# Ranking minibinder variants against an rRNA methyltransferase

The target is ribosomal RNA large subunit methyltransferase A from Bacillota.

Target sequence: MRMSHFVCPVCNSELMLEGNIFRCRNNHCYDRARSGYVNLLMSQAKKVHGDDKTMLLARRNFLEKGYYKPLLDKLTEIIIRCVKNNDVLLDAGCGEGWYTDNIYRELKSRDYNVHVIGIDISKNAVELLAKRNKEIETAVASVYKMPVKSESCDIVLSVFAPVCAEEIKRVLKRDAVFIRVYPLERHLLSLKKLIYDNVVLNELPNRDIEGLKLAESHTVKNIINLGTNGDILNLFMMTPYYYRTSQSDKGKIAETDKLSTETEFGIDVYRRL

Starting minibinder, the first baseline: MITFTDEDLEEMIEVLKEYKEKGGEELFEKLLKYYKRLKAYIEANGSETSIDAFVVLTIVHKFLY

The predicted pose of the binder on its target:
Amino acid sequence: MRMSHFVCPVCNSELMLEGNIFRCRNNHCYDRARSGYVNLLMSQAKKVHGDDKTMLLARRNFLEKGYYKPLLDKLTEIIIRCVKNNDVLLDAGCGEGWYTDNIYRELKSRDYNVHVIGIDISKNAVELLAKRNKEIETAVASVYKMPVKSESCDIVLSVFAPVCAEEIKRVLKRDAVFIRVYPLERHLLSLKKLIYDNVVLNELPNRDIEGLKLAESHTVKNIINLGTNGDILNLFMMTPYYYRTSQSDKGKIAETDKLSTETEFGIDVYRRL
Amino acid sequence: MITFTDEDLEEMIEVLKEYKEKGGEELFEKLLKYYKRLKAYIEANGSETSIDAFVVLTIVHKFLY
């Protein structure tokens, strides 16, 4: 019998794993999926699917080729400077888990004992992470109402995910670290120029987060060289431009065999006051 | 005063479904308008917001950003 880092979404009591059933003291039960995740999403909004299998597969295929390795390396470097043994690291909006799993494996390779947990709204994404690494505790949940104990996390990550300041502040321990990764203004500029006649730069997020102090800011900028249409299509399909783009403009992507484009990321490190 | 009714949420869901099928700038702008309004509503109403509103906001974010 093992205590989960997740809490009951109904009563906020601790969850205990016994066999394949998570149970709180009030006898609310949640089945552990065969792959290892638990669904803690209490929503009745069943008409809305967060799952786009095509987008998830495109993202996985693209990231596995290492095109974003400089970002992963910098993010991991930052985490290693902050981490201590027995820390809890939450990936809030973990997606299919490429960052989560690689960070876990690097920490493990350096003999850190870190409890890595991940949540995402997409059941298919969470299932992919759970299959990838059984040592990572995973749940289906919203970042706007996380089934995570207050003041239980030493590090929280948001990698291209929405941020709820109240929830981030709530789950962080005092003096704990929140790390946010977001695209910079010129990220994928050359890809956008391929698609659109008039290119608008990306908007930066509001970097003021109530109750958190911005302690560090880093940038990671590279040029990636995509040598196949398949890689170009995977990059395009993992971006919001895929749905925004007209069918005729999508044809421009299909006709392109090589592309060099900018990758430009910001990494902000916050401390909870 | 920011309002966001259950009818608004259902309309937002229908816009998302149409956007996933058809795409395009017009539906993107319509969805973005709903997203920003819902986000503002949630920030103003905090814990009184339904879990369904949180779920819809989180999902739609993935298609806009």

All structures and effects on binding described here are computed, not measured.

## 1. K20R

Problem: What happens when arginine replaces lysine 20 in the binder's first helix?

Solution: Predicted affinity is about the same, so the baseline keeps K20. Both residues hydrogen-bond to the backbone of target H49, and either long, positively charged side chain appears able to fill that role.

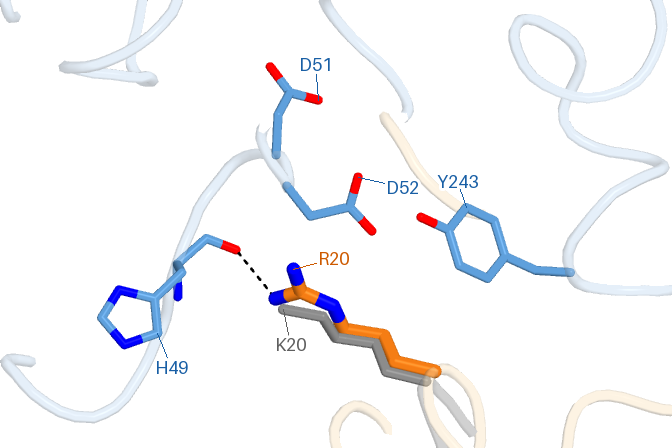
K20R beside target H49, D51, D52 and Y243, with the old side chain in gray, the new one in orange and target residues in blue. Throughout, dashed lines are the polar contacts of just the one model drawn; the description keeps to bonds found in a majority of the models.

## 2. K17N

Problem: K17N puts a shorter, neutral side chain in helix 1. How does the mutant compare?

Solution: It matches the baseline in predicted affinity and is set aside. Binder K17 rests against target K47, which asparagine hardly reaches. That contact between like-charged residues seems to contribute little.

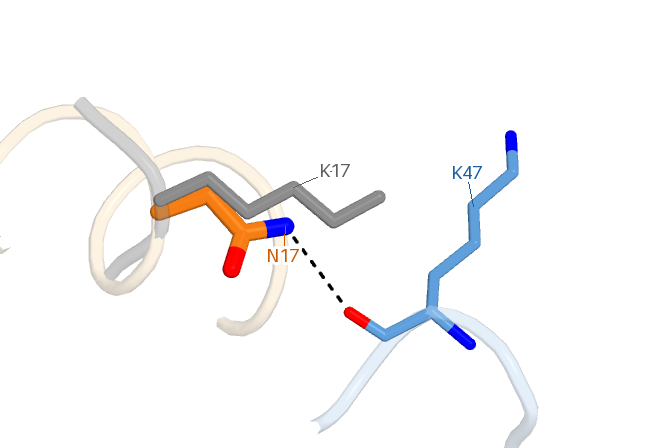
The K17N swap next to target K47.

## 3. F63D

Problem: What follows from trading an aromatic ring for a carboxylate with F63D, in helix 3?

Solution: Predicted affinity is lower, and F63 stays. Both side chains touch target Y243, but phenylalanine offers the tyrosine a broad nonpolar surface. Aspartate is small and costly to remove from water, so it probably makes a poorer partner even though the contact persists.

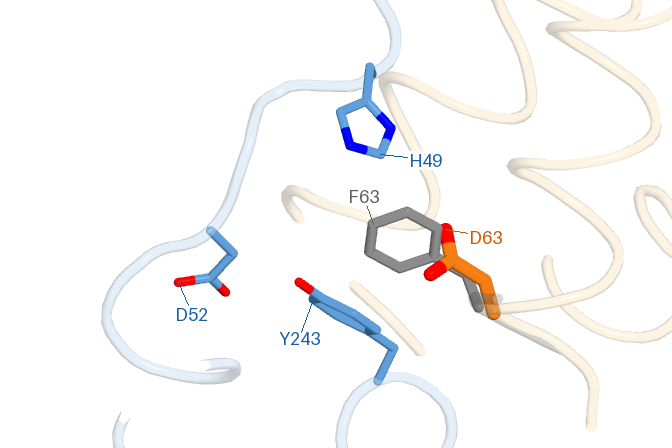
F63D with target H49, D52 and Y243.

## 4. G46Y

Problem: G46Y replaces a glycine in a binder loop with tyrosine. What is the effect?

Solution: The mutant has higher predicted affinity and becomes the baseline. Glycine has no lasting contact with the target, whereas Y46 lies against target C164 and E166 and hydrogen-bonds to the backbone of Y144. The large side chain likely helps by extending the interface to a surface that glycine cannot reach.

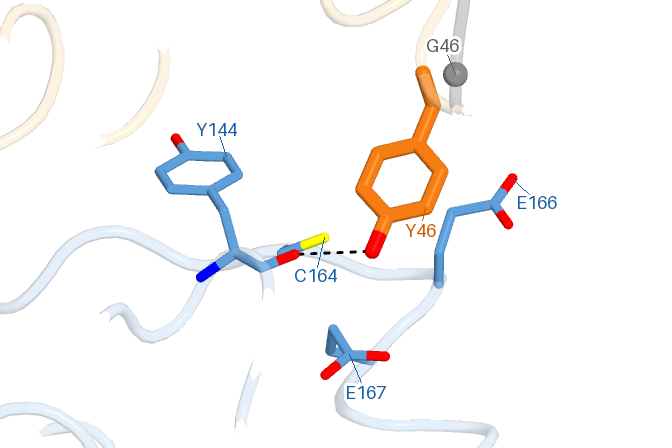
G46Y among target Y144, C164, E166 and E167.

## 5. Y65L

Problem: Does Y65L, at the binder's C-terminus, alter predicted affinity?

Solution: There is no appreciable change, and Y65 is retained. Tyrosine and leucine each only graze target P240, which suggests that this position is too peripheral for the choice to matter.

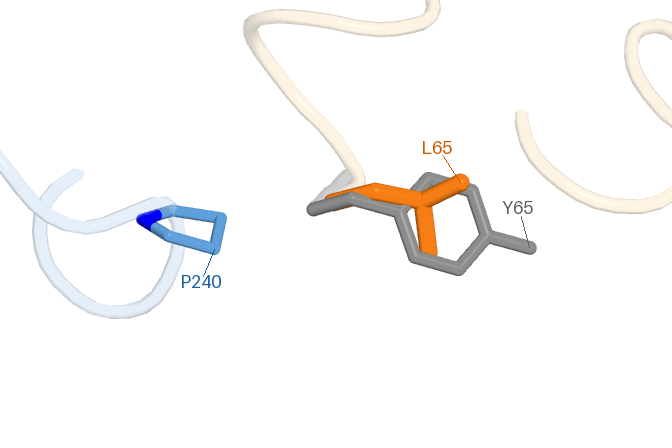
Y65L near target P240.

## 6. F54S

Problem: How does the binder fare when F54S puts a small polar residue in place of a ring in helix 3?

Solution: Predicted affinity holds level, and the baseline is unchanged. Like phenylalanine, serine contacts target Y144, and it adds a hydrogen bond to target S142. Elsewhere, binder Y46 gains contact with target E167 but loses its bond to the Y144 backbone, and binder V55 parts from target I121. These gains and losses may cancel.

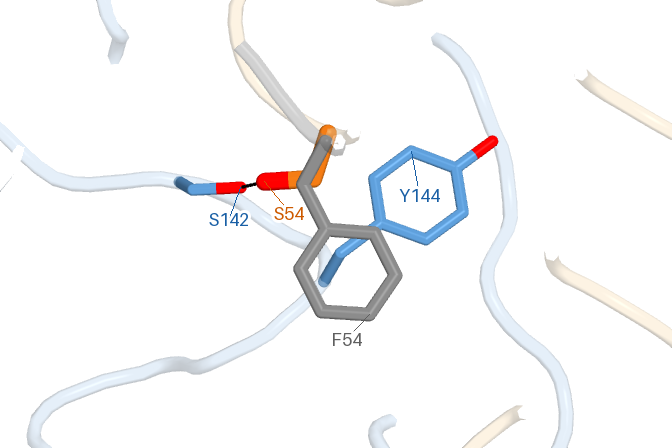
F54S with target S142 and Y144.

## 7. F54Y

Problem: At the same position, F54Y keeps the ring and adds a hydroxyl. What results?

Solution: The two designs are comparable in predicted affinity, so F54 remains. Tyrosine preserves the contact with target Y144 and also reaches K145, without evident benefit. All three residues tried here meet Y144, and an aromatic ring does not seem essential.

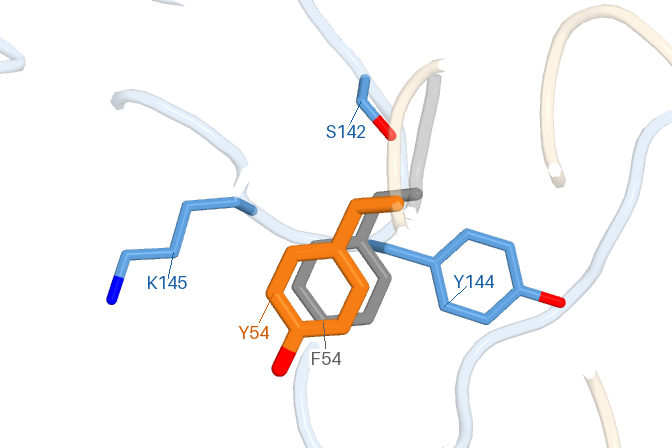
F54Y alongside target S142, Y144 and K145.

## 8. G24M

Problem: G24M places methionine in the loop between the binder's first two helices. Where does this mutant rank?

Solution: It ranks with the baseline in predicted affinity and is not carried forward. The backbone hydrogen bond between G24 and target Y243 disappears, and methionine finds no stable partner. Binder E29 also loses its salt bridge to target R244, while binder Y46 and I59 lose touch with target C164 and H49, respectively. Binder F63 gains target G50, but the contacts do not explain why the losses cost so little.

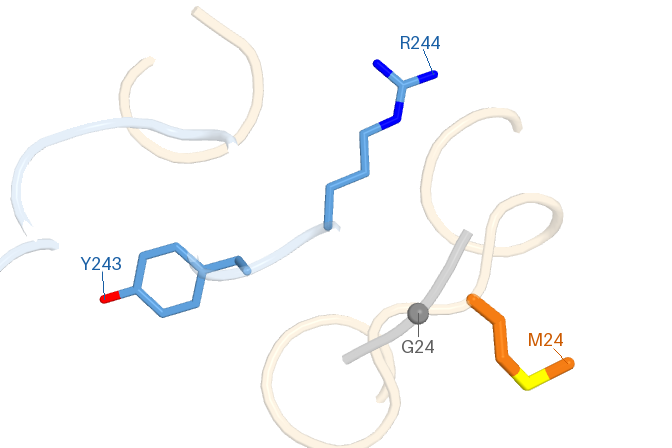
G24M beside target Y243 and R244.

## 9. E10D

Problem: E10D shortens an acidic side chain in helix 1 by one carbon. What does that do?

Solution: Predicted affinity barely moves, and E10 is kept. Glutamate has no consistent target partner, while aspartate forms a salt bridge with target K46. Binder I13 also meets that lysine, and binder K36 pairs with target E203. However, binder D52 loses its hydrogen bonds to the backbone of target Q44 and A45, possibly offsetting the new charge pairs.

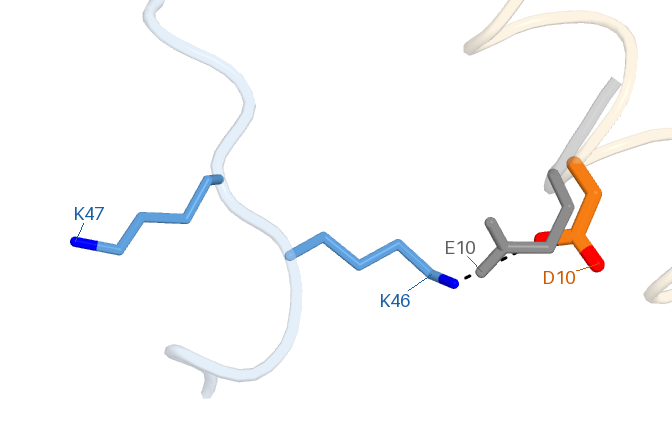
E10D with target K46 and K47.

## 10. Y46L

Problem: What happens when Y46L puts leucine at the binder's loop position 46?

Solution: The swap is neutral for predicted affinity, so Y46 stays. Leucine still sits against target C164 and E166, although the hydrogen bond to the Y144 backbone is gone, as is the contact between binder V55 and target I121. Tyrosine's advantage over glycine therefore probably comes more from covering this patch than from its hydrogen bond.

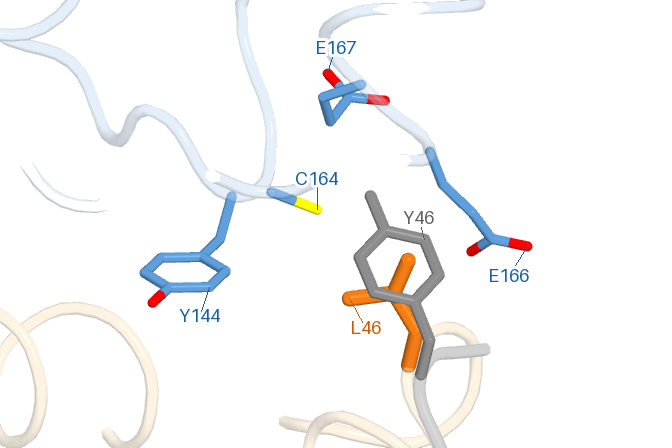
Y46L among target Y144, C164, E166 and E167.

## 11. V55L

Problem: V55L lengthens a nonpolar side chain in helix 3. Is predicted affinity higher, lower or similar?

Solution: It is similar, and the baseline retains V55. Valine touches target L41, S43 and I121, while leucine keeps only I121. The nonpolar contact with I121 may be enough, and the extra carbon brings no apparent advantage.

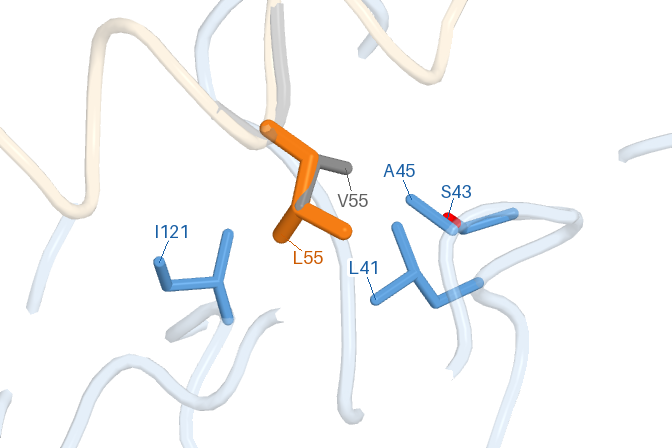
V55L with target L41, S43, A45 and I121.

## 12. Y19F

Problem: What is the effect of removing a hydroxyl from helix 1 with Y19F?

Solution: Predicted affinity is essentially unchanged, and Y19 remains. Phenylalanine gives up the hydrogen bond to the backbone of target R244 but still leans on Y243 and R244. Whatever this position contributes seems to come mainly from the ring.

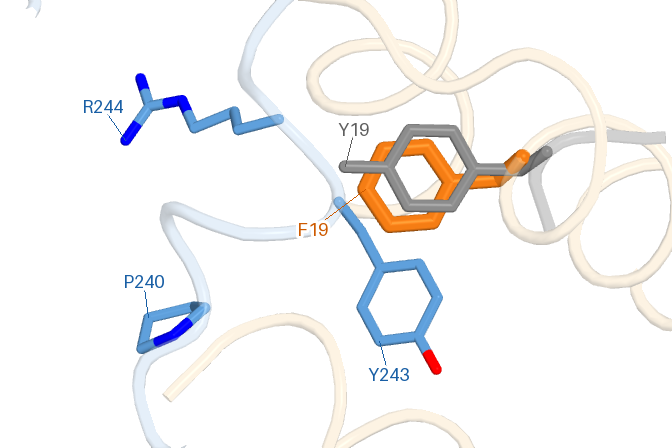
Y19F next to target P240, Y243 and R244.

## 13. I59V

Problem: I59V trims a branched side chain in helix 3. How does the design respond?

Solution: With predicted affinity about equal, the baseline keeps I59. Both residues lie along the target loop at V48, H49 and G50, and valine also contacts I121 in this comparison. The smaller side chain apparently covers the loop adequately.

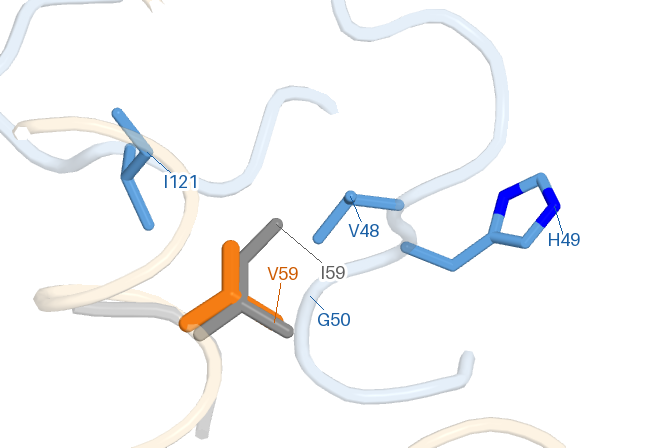
I59V with target V48, H49, G50 and I121.

## 14. D52P

Problem: D52P introduces proline near the start of the binder's third helix. What is the outcome?

Solution: No clear difference in predicted affinity emerges, and the swap is dropped. Binder D52 hydrogen-bonds to target S43 and the backbone of Q44 and A45, while proline makes no persistent contact. Meanwhile, binder E25 gains a backbone hydrogen bond and close contact with target R244, and binder F63 reaches the target's own D52. These additions may compensate, and proline is generally easier to accommodate in a helix's first turn than in its middle.

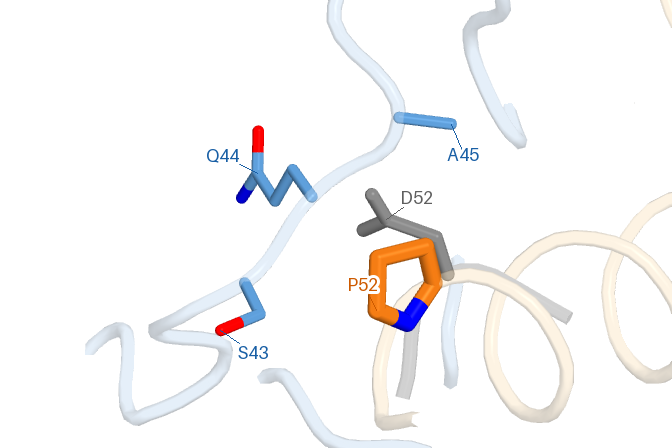
D52P beside target S43, Q44 and A45.

## 15. T58D

Problem: T58D brings a negative charge to the middle of helix 3. How does this mutant compare?

Solution: Its predicted affinity is higher, making G46Y+T58D the baseline. In the preceding baseline, threonine's only steady partner is target I121. Aspartate keeps that contact, fits against S142 and Y144, and hydrogen-bonds to S142 and the backbone of V143. A carboxylate is well suited to accepting bonds from a serine hydroxyl and a backbone NH, which plausibly explains the gain. A salt bridge also appears between binder K36 and target E203.

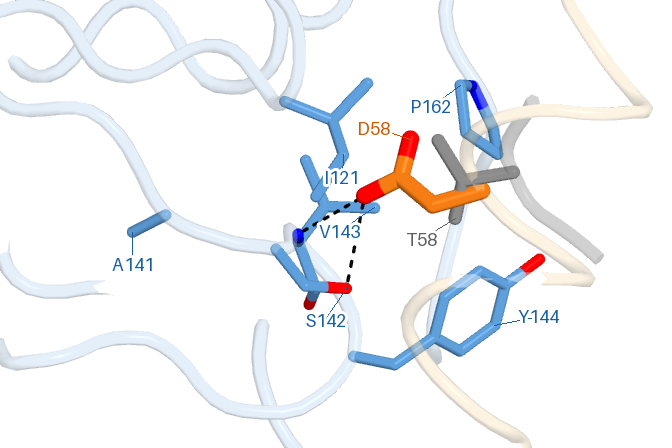
T58D among target I121, A141, S142, V143, Y144 and P162.

## 16. L57H

Problem: Next door in helix 3, L57H exchanges leucine for a polar ring. What follows?

Solution: The swap lowers predicted affinity, so L57 is kept. Histidine maintains leucine's contact with target Y144 and adds P162. Around it, binder I42 gains contact with Y144 while binder D58 loses it. Histidine may be a poorer partner for the tyrosine ring, or it may disturb the fit of D58.

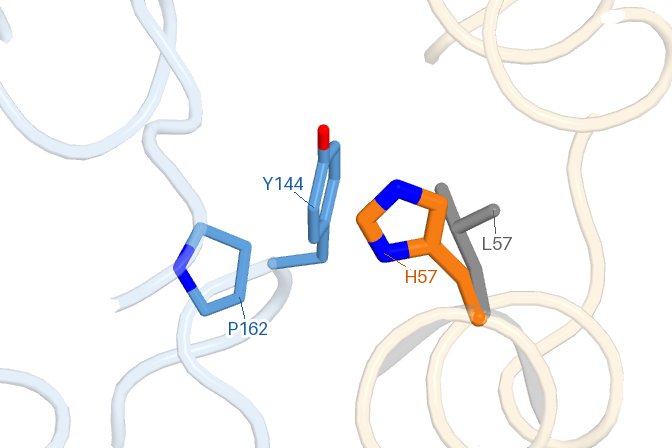
L57H with target Y144 and P162.

## 17. D58I

Problem: What happens when D58I makes the binder's position 58 branched and nonpolar?

Solution: Predicted affinity comes out lower, and D58 stays. Isoleucine touches target I121, S142, V143, Y144 and P162, but its side chain cannot form aspartate's hydrogen bonds. Elsewhere, binder I42, I51 and F63 gain contacts with target Y144, L41 and G50, respectively, while binder I51, H61 and K62 lose those with target K145, A161 and I121. The likeliest reading is that satisfying the polar groups of S142 and V143 matters more than broad nonpolar contact.

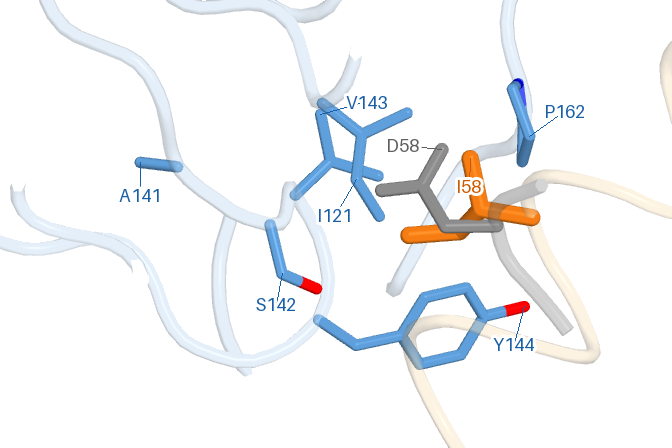
D58I among target I121, A141, S142, V143, Y144 and P162.

## What this target wants from a binder

The best design in the series is G46Y+T58D, with a confidently modelled interface and far higher predicted affinity than the start.

Final sequence: MITFTDEDLEEMIEVLKEYKEKGGEELFEKLLKYYKRLKAYIEANYSETSIDAFVVLDIVHKFLY

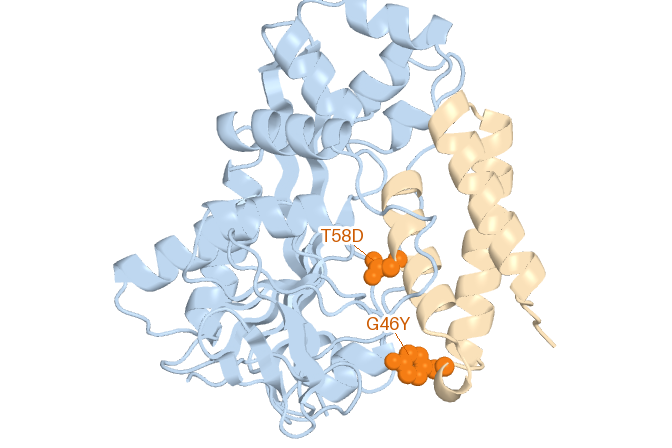
The whole final complex, with the target in pale blue, the binder in pale orange and the changed side chains, Y46 and D58, as orange spheres.

The predictions favor a binder that engages the target's S142–Y144 loop and the nearby C164–E166 patch. At binder position 58, they prefer aspartate, which hydrogen-bonds to the loop, over threonine or isoleucine. At position 46, they favor a substantial side chain covering the patch, with leucine doing about as well as tyrosine. They also favor nonpolar partners for the target's tyrosines: binder L57 against Y144 and binder F63 against Y243.

Other parts of the modelled interface are more tolerant. Binder V55 and I59 cover target I121 and neighbouring loops, and each accepts a similar aliphatic residue. Position 19 takes tyrosine or phenylalanine, and position 54 even takes serine. Salt bridges join binder E25 and E29 to target R244, binder K36 to target E203, and binder K62 to target D120, though no swap tests them directly.

The choices to avoid, according to the predictions, are glycine at 46, histidine at 57, isoleucine at 58 and aspartate at 63. Added contacts alone do not reliably raise predicted affinity, which seems to depend more on matching each side chain's chemistry to the surface it meets.